# Side-chain replacements in a nanobody against a cupin domain

The nanobody covered a surface of a cupin domain-containing protein from Betaproteobacteria made up of the N-terminal loop, a largely hydrophobic patch where a helix meets the β-sheet, and a more polar stretch of strand and loop. All structures and binding outcomes here were predictions, with no affinity measurements behind them.

Target sequence: MVEPHAPIPATFEDFERQALAKGYEQALVRTWAPQQIVQQHRHDFHASALVVAGEMWLTQSGTTRHLVPGDTFELDRSEPHEERYGPDGATYWVARRTSAA

Starting nanobody: QLQLVESGGGLVQPGGSLRLSCEASGFTYSISGMGWYRQAPGKQRELVAFIYVAFFEVYADSVKGRFTISRDNAKNTVYLQMNSLRPEDTAIYYCATRVSSIGPRGRERGYWGKGTPVTVSS

Predicted complex (target, then binder):
Amino acid sequence: MVEPHAPIPATFEDFERQALAKGYEQALVRTWAPQQIVQQHRHDFHASALVVAGEMWLTQSGTTRHLVPGDTFELDRSEPHEERYGPDGATYWVARRTSAA
Amino acid sequence: QLQLVESGGGLVQPGGSLRLSCEASGFTYSISGMGWYRQAPGKQRELVAFIYVAFFEVYADSVKGRFTISRDNAKNTVYLQMNSLRPEDTAIYYCATRVSSIGPRGRERGYWGKGTPVTVSS
């Protein structure tokens, strides 16, 4: 039986095409090193991301989430956040825009 | 406790249309996506359509061009518009969510609805 949290077959090319069609300005693949820590910071863009490999912990709005392949996160422009990456690092696909959704 | 309530299933003739709805309630988790799976008698449950975040939609090849998933963020509701229905679309359709754990480790990543039967027959 397939489970809803199981990885869903998809390609970055499809992700990018849909992001651009929805008015996102950029989509890219981000790969992060094993056990990398990114202290609290903020970006001047809205980000919508899908984790595709490895694992990470994202802290936003006082809450830390453990994210694995198939999980998503969204960050508003200038939203403070902090990241930690697992023992094998992580990869996510991310769409970015400077306008509100 | 997260609950998923499906509606909109029924009996329809080939070539007809149905619109399924699924409302999610009881939010103690962050929802990463919502979608639809289906299970015909004697078959494994299979992906039909899934929507991640605000834009990324994934469809089974067998339904592309005929089915459209959409989401109403204000109501935490996902819809499946099913057009040009065929007898082979007959199945129980299950709403599904994908959730992110809160805290350093969680066990459950998704939930199933109870299912809504769809029969496509003359």
């Amino acid at each position: 039986m397939v489970e809803p949290h199981a990885p869903i077959p998809a390609t970055f090319e499809d992700f990018e095409r849909q992001a651009l069609a929805k008015g996102y300005e950029q989509a890219l693949v981000r790969t992060w090193a094993p056990q990398q820590i990114v202290q609290q910071h903020r970006h001047d863009f809205h980000a919508s991301a899908l984790v595709v490999a490895g694992e990470m912990w994202l802290t936003q709005s006082g809450t830390t989430r453990h994210l694995v392949p198939g999980d998503t996160f969204e960050l508003d422009r200038s939203e403070p956040h902090e990241e930690r990456y697992g023992p094998d690092g992580a990869t996510y696909w991310v769409a970015r825009r400077t306008s509100a959704a | 406790q997260l609950q998923l309530v499906e509606s909109g299933g029924g009996l329809v003739q080939p070539g007809g249309s149905l619109r399924l709805s699924c409302e999610a309630s009881g939010f103690t988790y962050s929802i990463s996506g919502m979608g639809w799976y289906r299970q015909a008698p004697g078959k494994q449950r299979e992906l039909v359509a899934f929507i991640y975040v605000a834009f990324f939609e994934v469809y089974a090849d067998s339904v592309k061009g005929r089915f459209t998933i959409s989401r109403d963020n204000a109501k935490n509701t996902v819809y499946l518009q099913m057009n040009s229905l065929r007898p082979e679309d007959t199945a129980i359709y299950y709403c599904a969510t994908r959730v992110s754990s809160i805290g350093p480790r969680g066990r459950e990543r998704g939930y199933w609805g109870k299912g809504t039967p769809v029969t496509v027959s003359s």

Residues were numbered sequentially along each chain, not by an antibody scheme. Each mutant was compared with its parent, the best design up to that point, and replacements were carried forward only where stated.

## R105->E

Predicted affinity decreased with R105->E in CDR3. The arginine had made no stable contact, and the glutamate only grazed target W57 and H66. Elsewhere, binder F50 and Y52 lost their packing against target I8, so the cost may have come from a shift in pose.

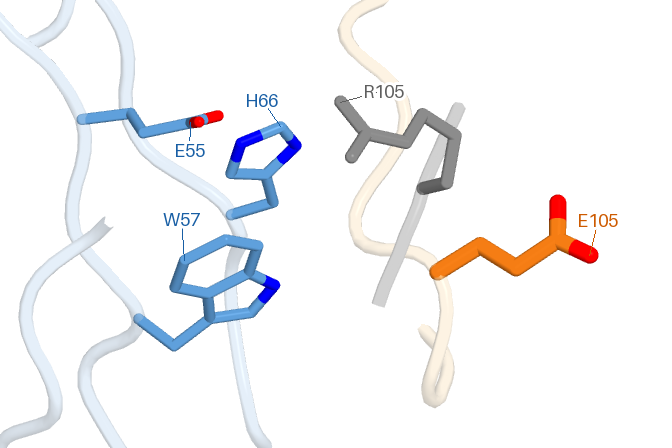
R105->E near target E55, W57 and H66, with the old side chain gray, the new one orange and target residues blue. Only one of the repeated predictions is pictured each time, with dashes for its possible hydrogen bonds; the text counts only contacts that most of the models share.

## R98->E

The R98->E mutant was expected to be a much weaker binder. In CDR3, the arginine had formed a salt bridge with target D71 and hydrogen bonds to the target backbone at H5, P69 and G70. Glutamate lost these and placed a negative charge beside that aspartate, which probably added repulsion.

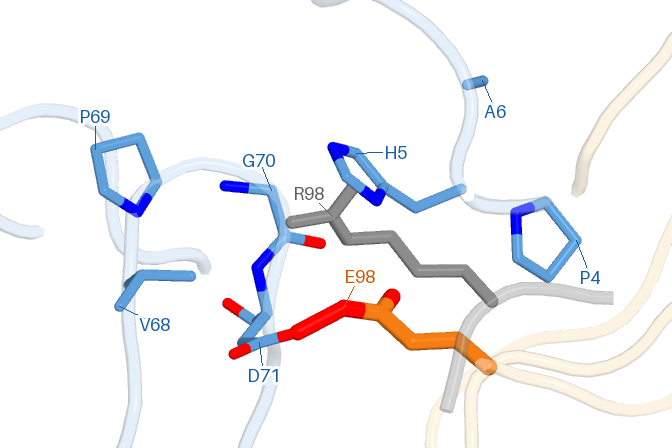
R98->E with target H5, P69, G70 and D71.

## F56->Y and R98->W

Together, F56->Y and R98->W were predicted to diminish binding. In CDR2, F56 had packed against target A10, D14, F15, Q18, L50 and W93. Tyrosine hydrogen-bonded to target D14 but left A10, L50 and W93. Tryptophan made a hydrogen bond to target D71 in place of the salt bridge. Either change could have been responsible.

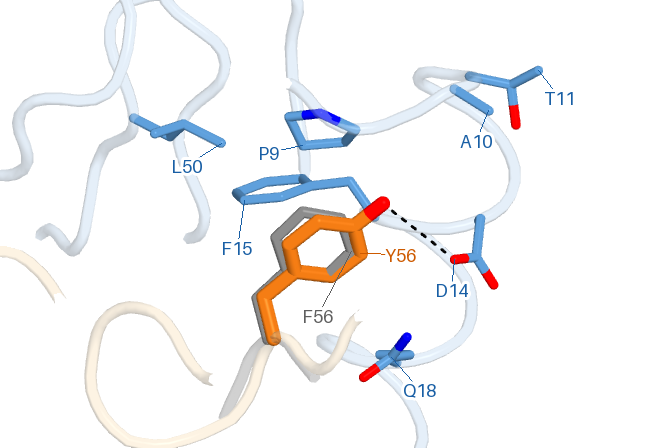
F56->Y with target A10, D14, F15, Q18 and L50.

## F56->H

F56->H gave a far poorer predicted binder. The mutant could not be placed reliably on the target, so its contacts were unknown. A smaller, more polar ring was probably ill suited to target F15, L50 and W93.

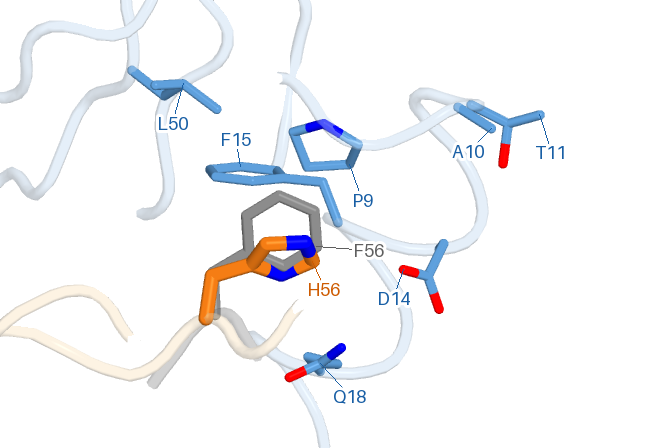
F56->H with target D14, F15, Q18 and L50.

## Y111->H

Y111->H left predicted affinity essentially unchanged. Both rings at this CDR3 position only brushed target P4, consistent with a peripheral role.

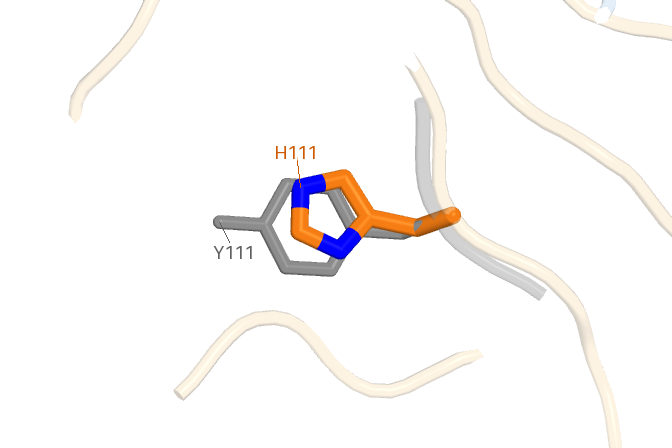
Y111->H, with no target residue near enough to be drawn.

## F56->H and R98->W

Predicted affinity decreased sharply when F56->H was combined with R98->W. No dependable model of the complex emerged. The histidine alone had already caused a large drop, so the tryptophan's share could not be judged.

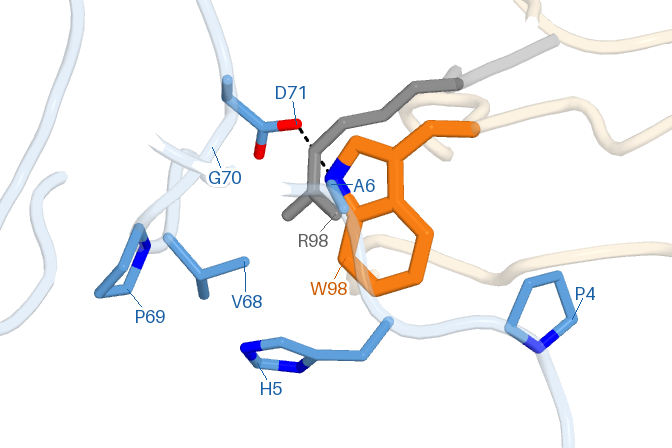
R98->W with target H5, P69, G70 and D71.

## S32->G and R98->Y

The mutant carrying S32->G and R98->Y was a poorer predicted binder. In CDR1, S32 had hydrogen-bonded to target T72, whereas glycine held no lasting contact. Tyrosine bonded to the backbone of target H5 and A6 but lacked the salt bridge to target D71. Both losses plausibly contributed.

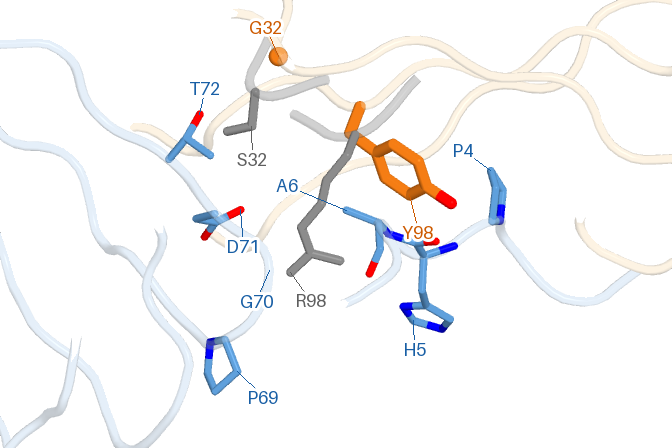
S32->G and R98->Y with target H5, A6, D71 and T72.

## S32->D and F55->I

S32->D with F55->I was predicted to diminish binding greatly, and the pose was uncertain. In CDR2, F55 had rested against target F15, Q18, A19, K22, Y24 and A95. Isoleucine may have filled that site poorly, and aspartate may have been repelled by target D71, but the effects were not separated.

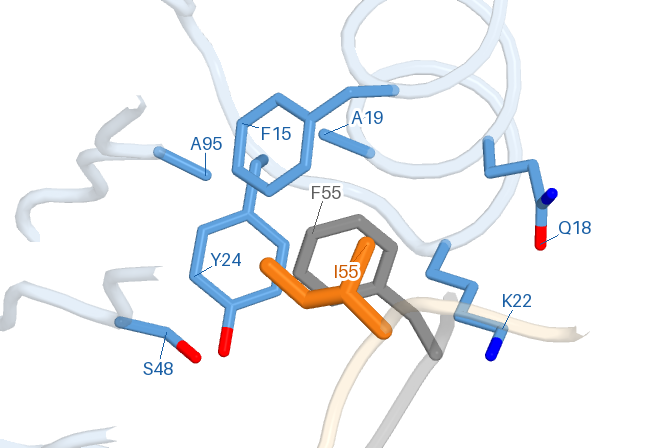
F55->I with target F15, Q18, A19, K22, Y24 and A95.

## S30->W and F56->I

With S30->W and F56->I, the nanobody was expected to be a weaker binder. The CDR1 tryptophan packed against target R65, which serine had scarcely reached. Isoleucine retained target F15 and L50 and added P9, but lost A10, D14, Q18 and W93, suggesting that a smaller hydrophobic group could not stand in for the ring.

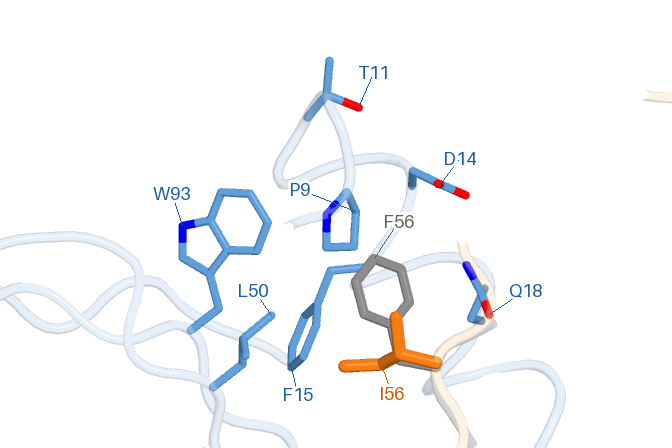
F56->I with target P9, F15, L50 and W93.

## S101->G and G110->Y

Predicted affinity increased with S101->G and G110->Y, and both CDR3 replacements were carried forward. Position 101 stayed in slight contact with target R65 and H66. Y110 skimmed target E3 and P4, where glycine had skimmed P4 and H5. These contacts did not explain the gain, and neither replacement was tested alone.

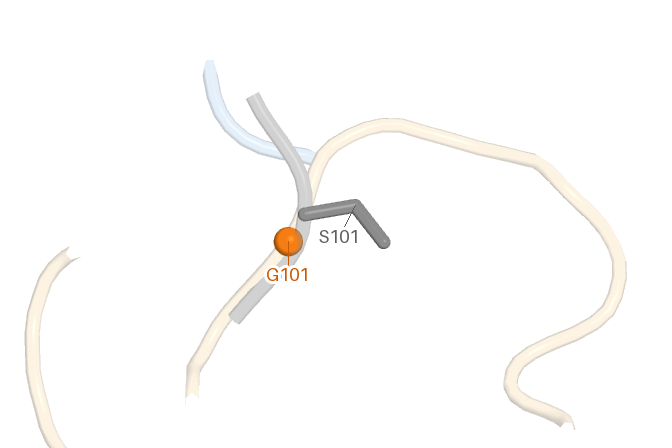
S101->G, with no target residue close enough to be shown.

## E108->S

E108->S was predicted to boost binding and became part of the parent. The CDR3 glutamate had sat near target E3, another negative charge, whereas serine hydrogen-bonded to target D71. Binder S32 also gained a hydrogen bond to that aspartate. Relief of repulsion and the new bonds probably both helped.

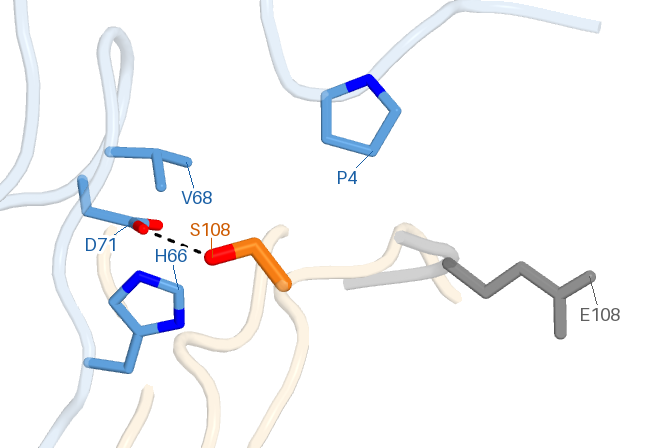
E108->S with target P4, H66, V68 and D71, the old binder overlaid on the new pose.

## V53->G

V53->G in CDR2 gave a better predicted binder, which became the parent. Valine had packed against target S48, T72 and E74, while glycine made only faint contact with the last two. Binder Y52 exchanged packing against target T72 for I8. Removing a branched hydrophobic group from this polar surface may have let the loop settle more favorably.

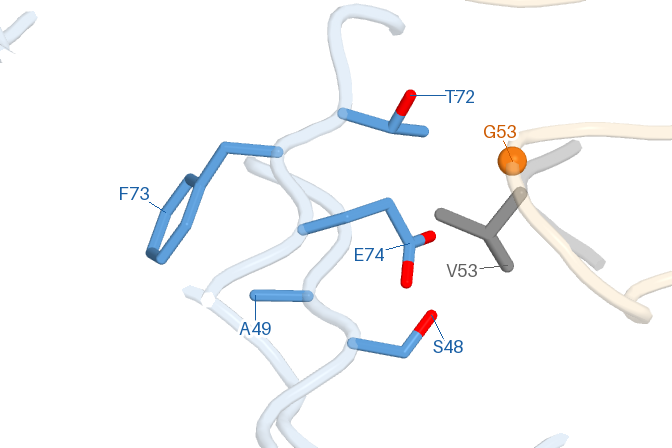
V53->G with target S48, T72 and E74.

## Y52->S

Y52->S was predicted to diminish binding. The CDR2 tyrosine had lain against target I8, L50 and G70, but serine hardly reached the target. Binder F56 also lost target A10 and L50, suggesting that the tyrosine had helped to seat it.

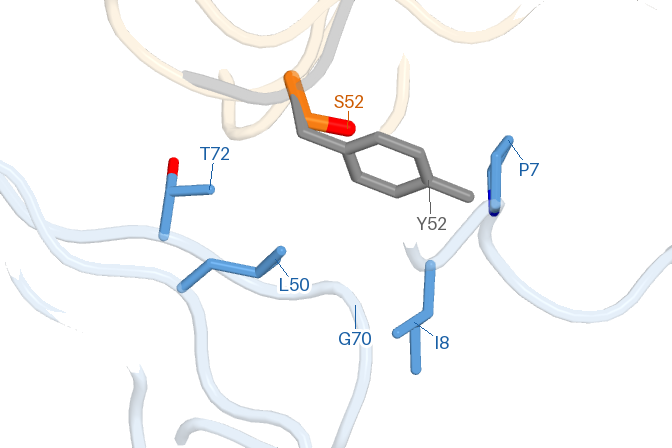
Y52->S with target P7, I8, L50, G70 and T72.

## F55->N

The F55->N mutant was expected to be a weaker binder. Asparagine packed only against target K22, losing F15, Q18, A19, Y24 and A95. That lysine gained a hydrogen bond to the asparagine's backbone and a salt bridge with binder E57, which apparently did not repay the lost hydrophobic packing.

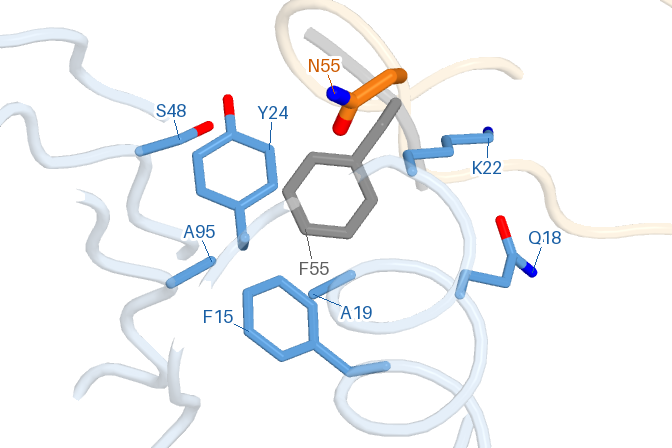
F55->N with target F15, A19, K22, Y24 and A95.

## I102->T

The I102->T mutant was a comparable predicted binder to its parent. In CDR3, isoleucine had packed against target T63 and R65, and threonine touched that strand only lightly. The packing therefore seemed to contribute little.

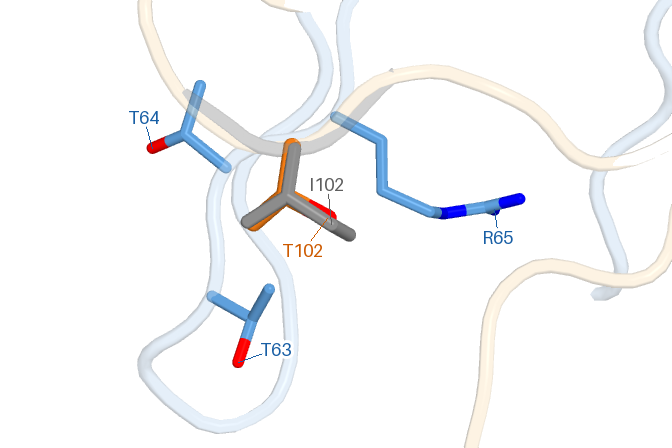
I102->T with target T63, T64 and R65.

## S30->G

Predicted affinity stayed about level with S30->G. Neither residue made more than glancing contact with target R65. Binder Y29 gained packing against that arginine, while binder I102 lost target T63.

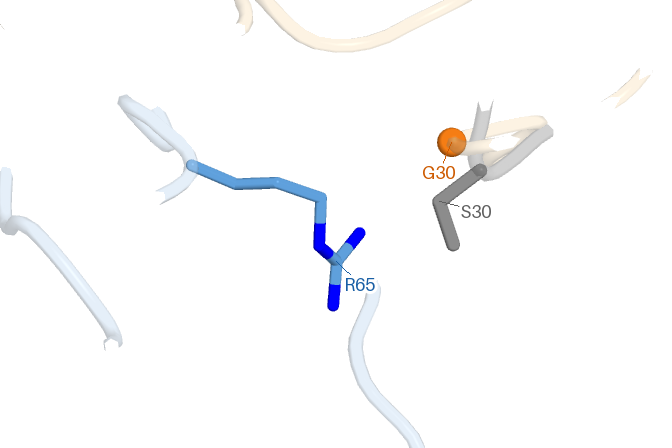
S30->G beside target R65.

## S30->W

On its own, S30->W was predicted to leave binding much as it was. Tryptophan again packed against target R65, with no evident benefit over serine. This pointed to F56->I as the likelier cause of the earlier double mutant's decline, although the parents differed.

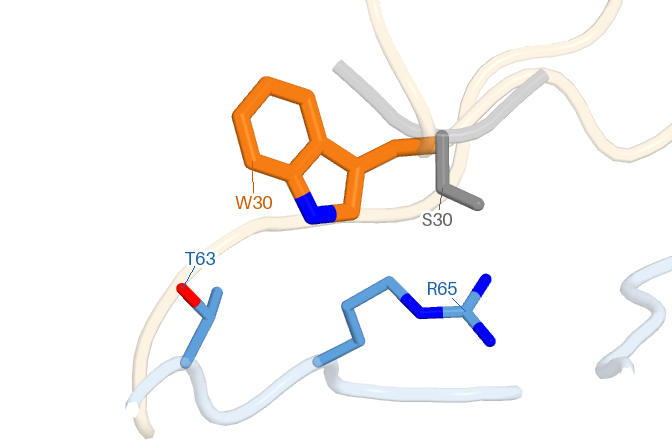
S30->W beside target T63 and R65.

## F56->K and S108->M

F56->K with S108->M yielded a poorer predicted binder. Lysine formed a salt bridge with target D14 but gave up the ring's contacts with target A10, L50 and W93. Methionine lost serine's hydrogen bond to target D71. The new charge pair apparently did not offset these combined losses.

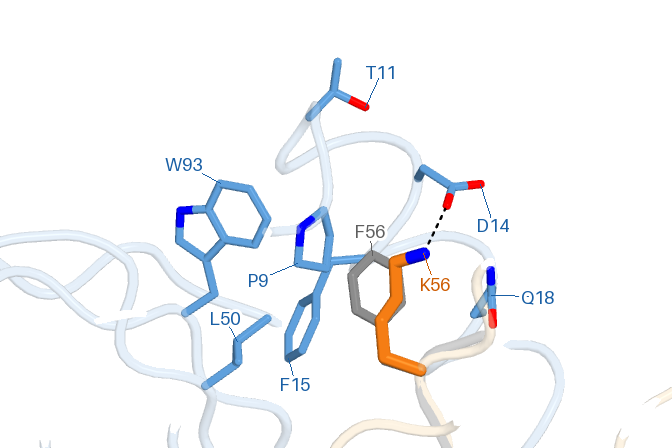
F56->K with target D14, F15, Q18, L50 and W93.

## The design with V53->G, S101->G, E108->S and G110->Y

The best design overall carried V53->G, S101->G, E108->S and G110->Y. It was expected to be a much stronger binder than the starting nanobody, and its interface was modelled with confidence.

Final sequence: QLQLVESGGGLVQPGGSLRLSCEASGFTYSISGMGWYRQAPGKQRELVAFIYGAFFEVYADSVKGRFTISRDNAKNTVYLQMNSLRPEDTAIYYCATRVSGIGPRGRSRYYWGKGTPVTVSS

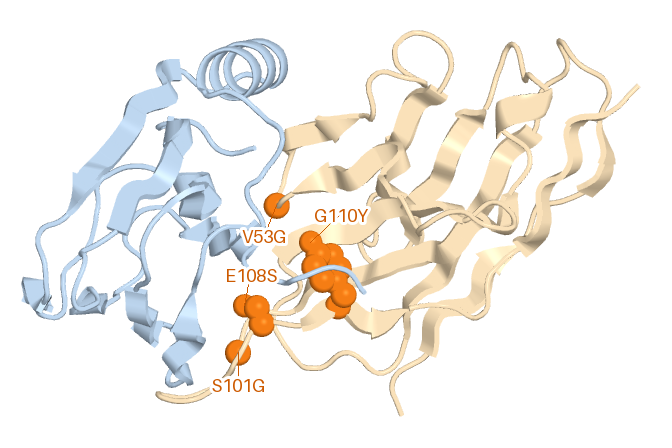
The final complex, with the target pale blue, the binder pale orange and side chains that differ from the start as orange spheres.

## What the predictions favored

The predictions favored aromatic side chains in CDR2: F55 against the target helix and Y24, F56 against target F15, L50 and W93, and Y52 against target I8 and L50. Every mutant that replaced one of them was a poorer predicted binder, even when it gained a hydrogen bond or salt bridge. At binder position 53, glycine was preferred to valine.

Around target D71, they favored a positive charge and small hydrogen-bonding groups, supplied by binder R98, S108 and probably S32, which was never replaced alone. Binder G101 and Y110 were favored as a pair. In the final model, the CDR3 backbone hydrogen-bonded to target T64 and H66, and binder Y110 lay against target V2 and P4. Binder positions 30, 102 and 111 tolerated the single replacements tried.

The predictions argued against smaller or more polar residues at binder positions 52, 55 and 56, and against glutamate at 105, 108 and especially 98.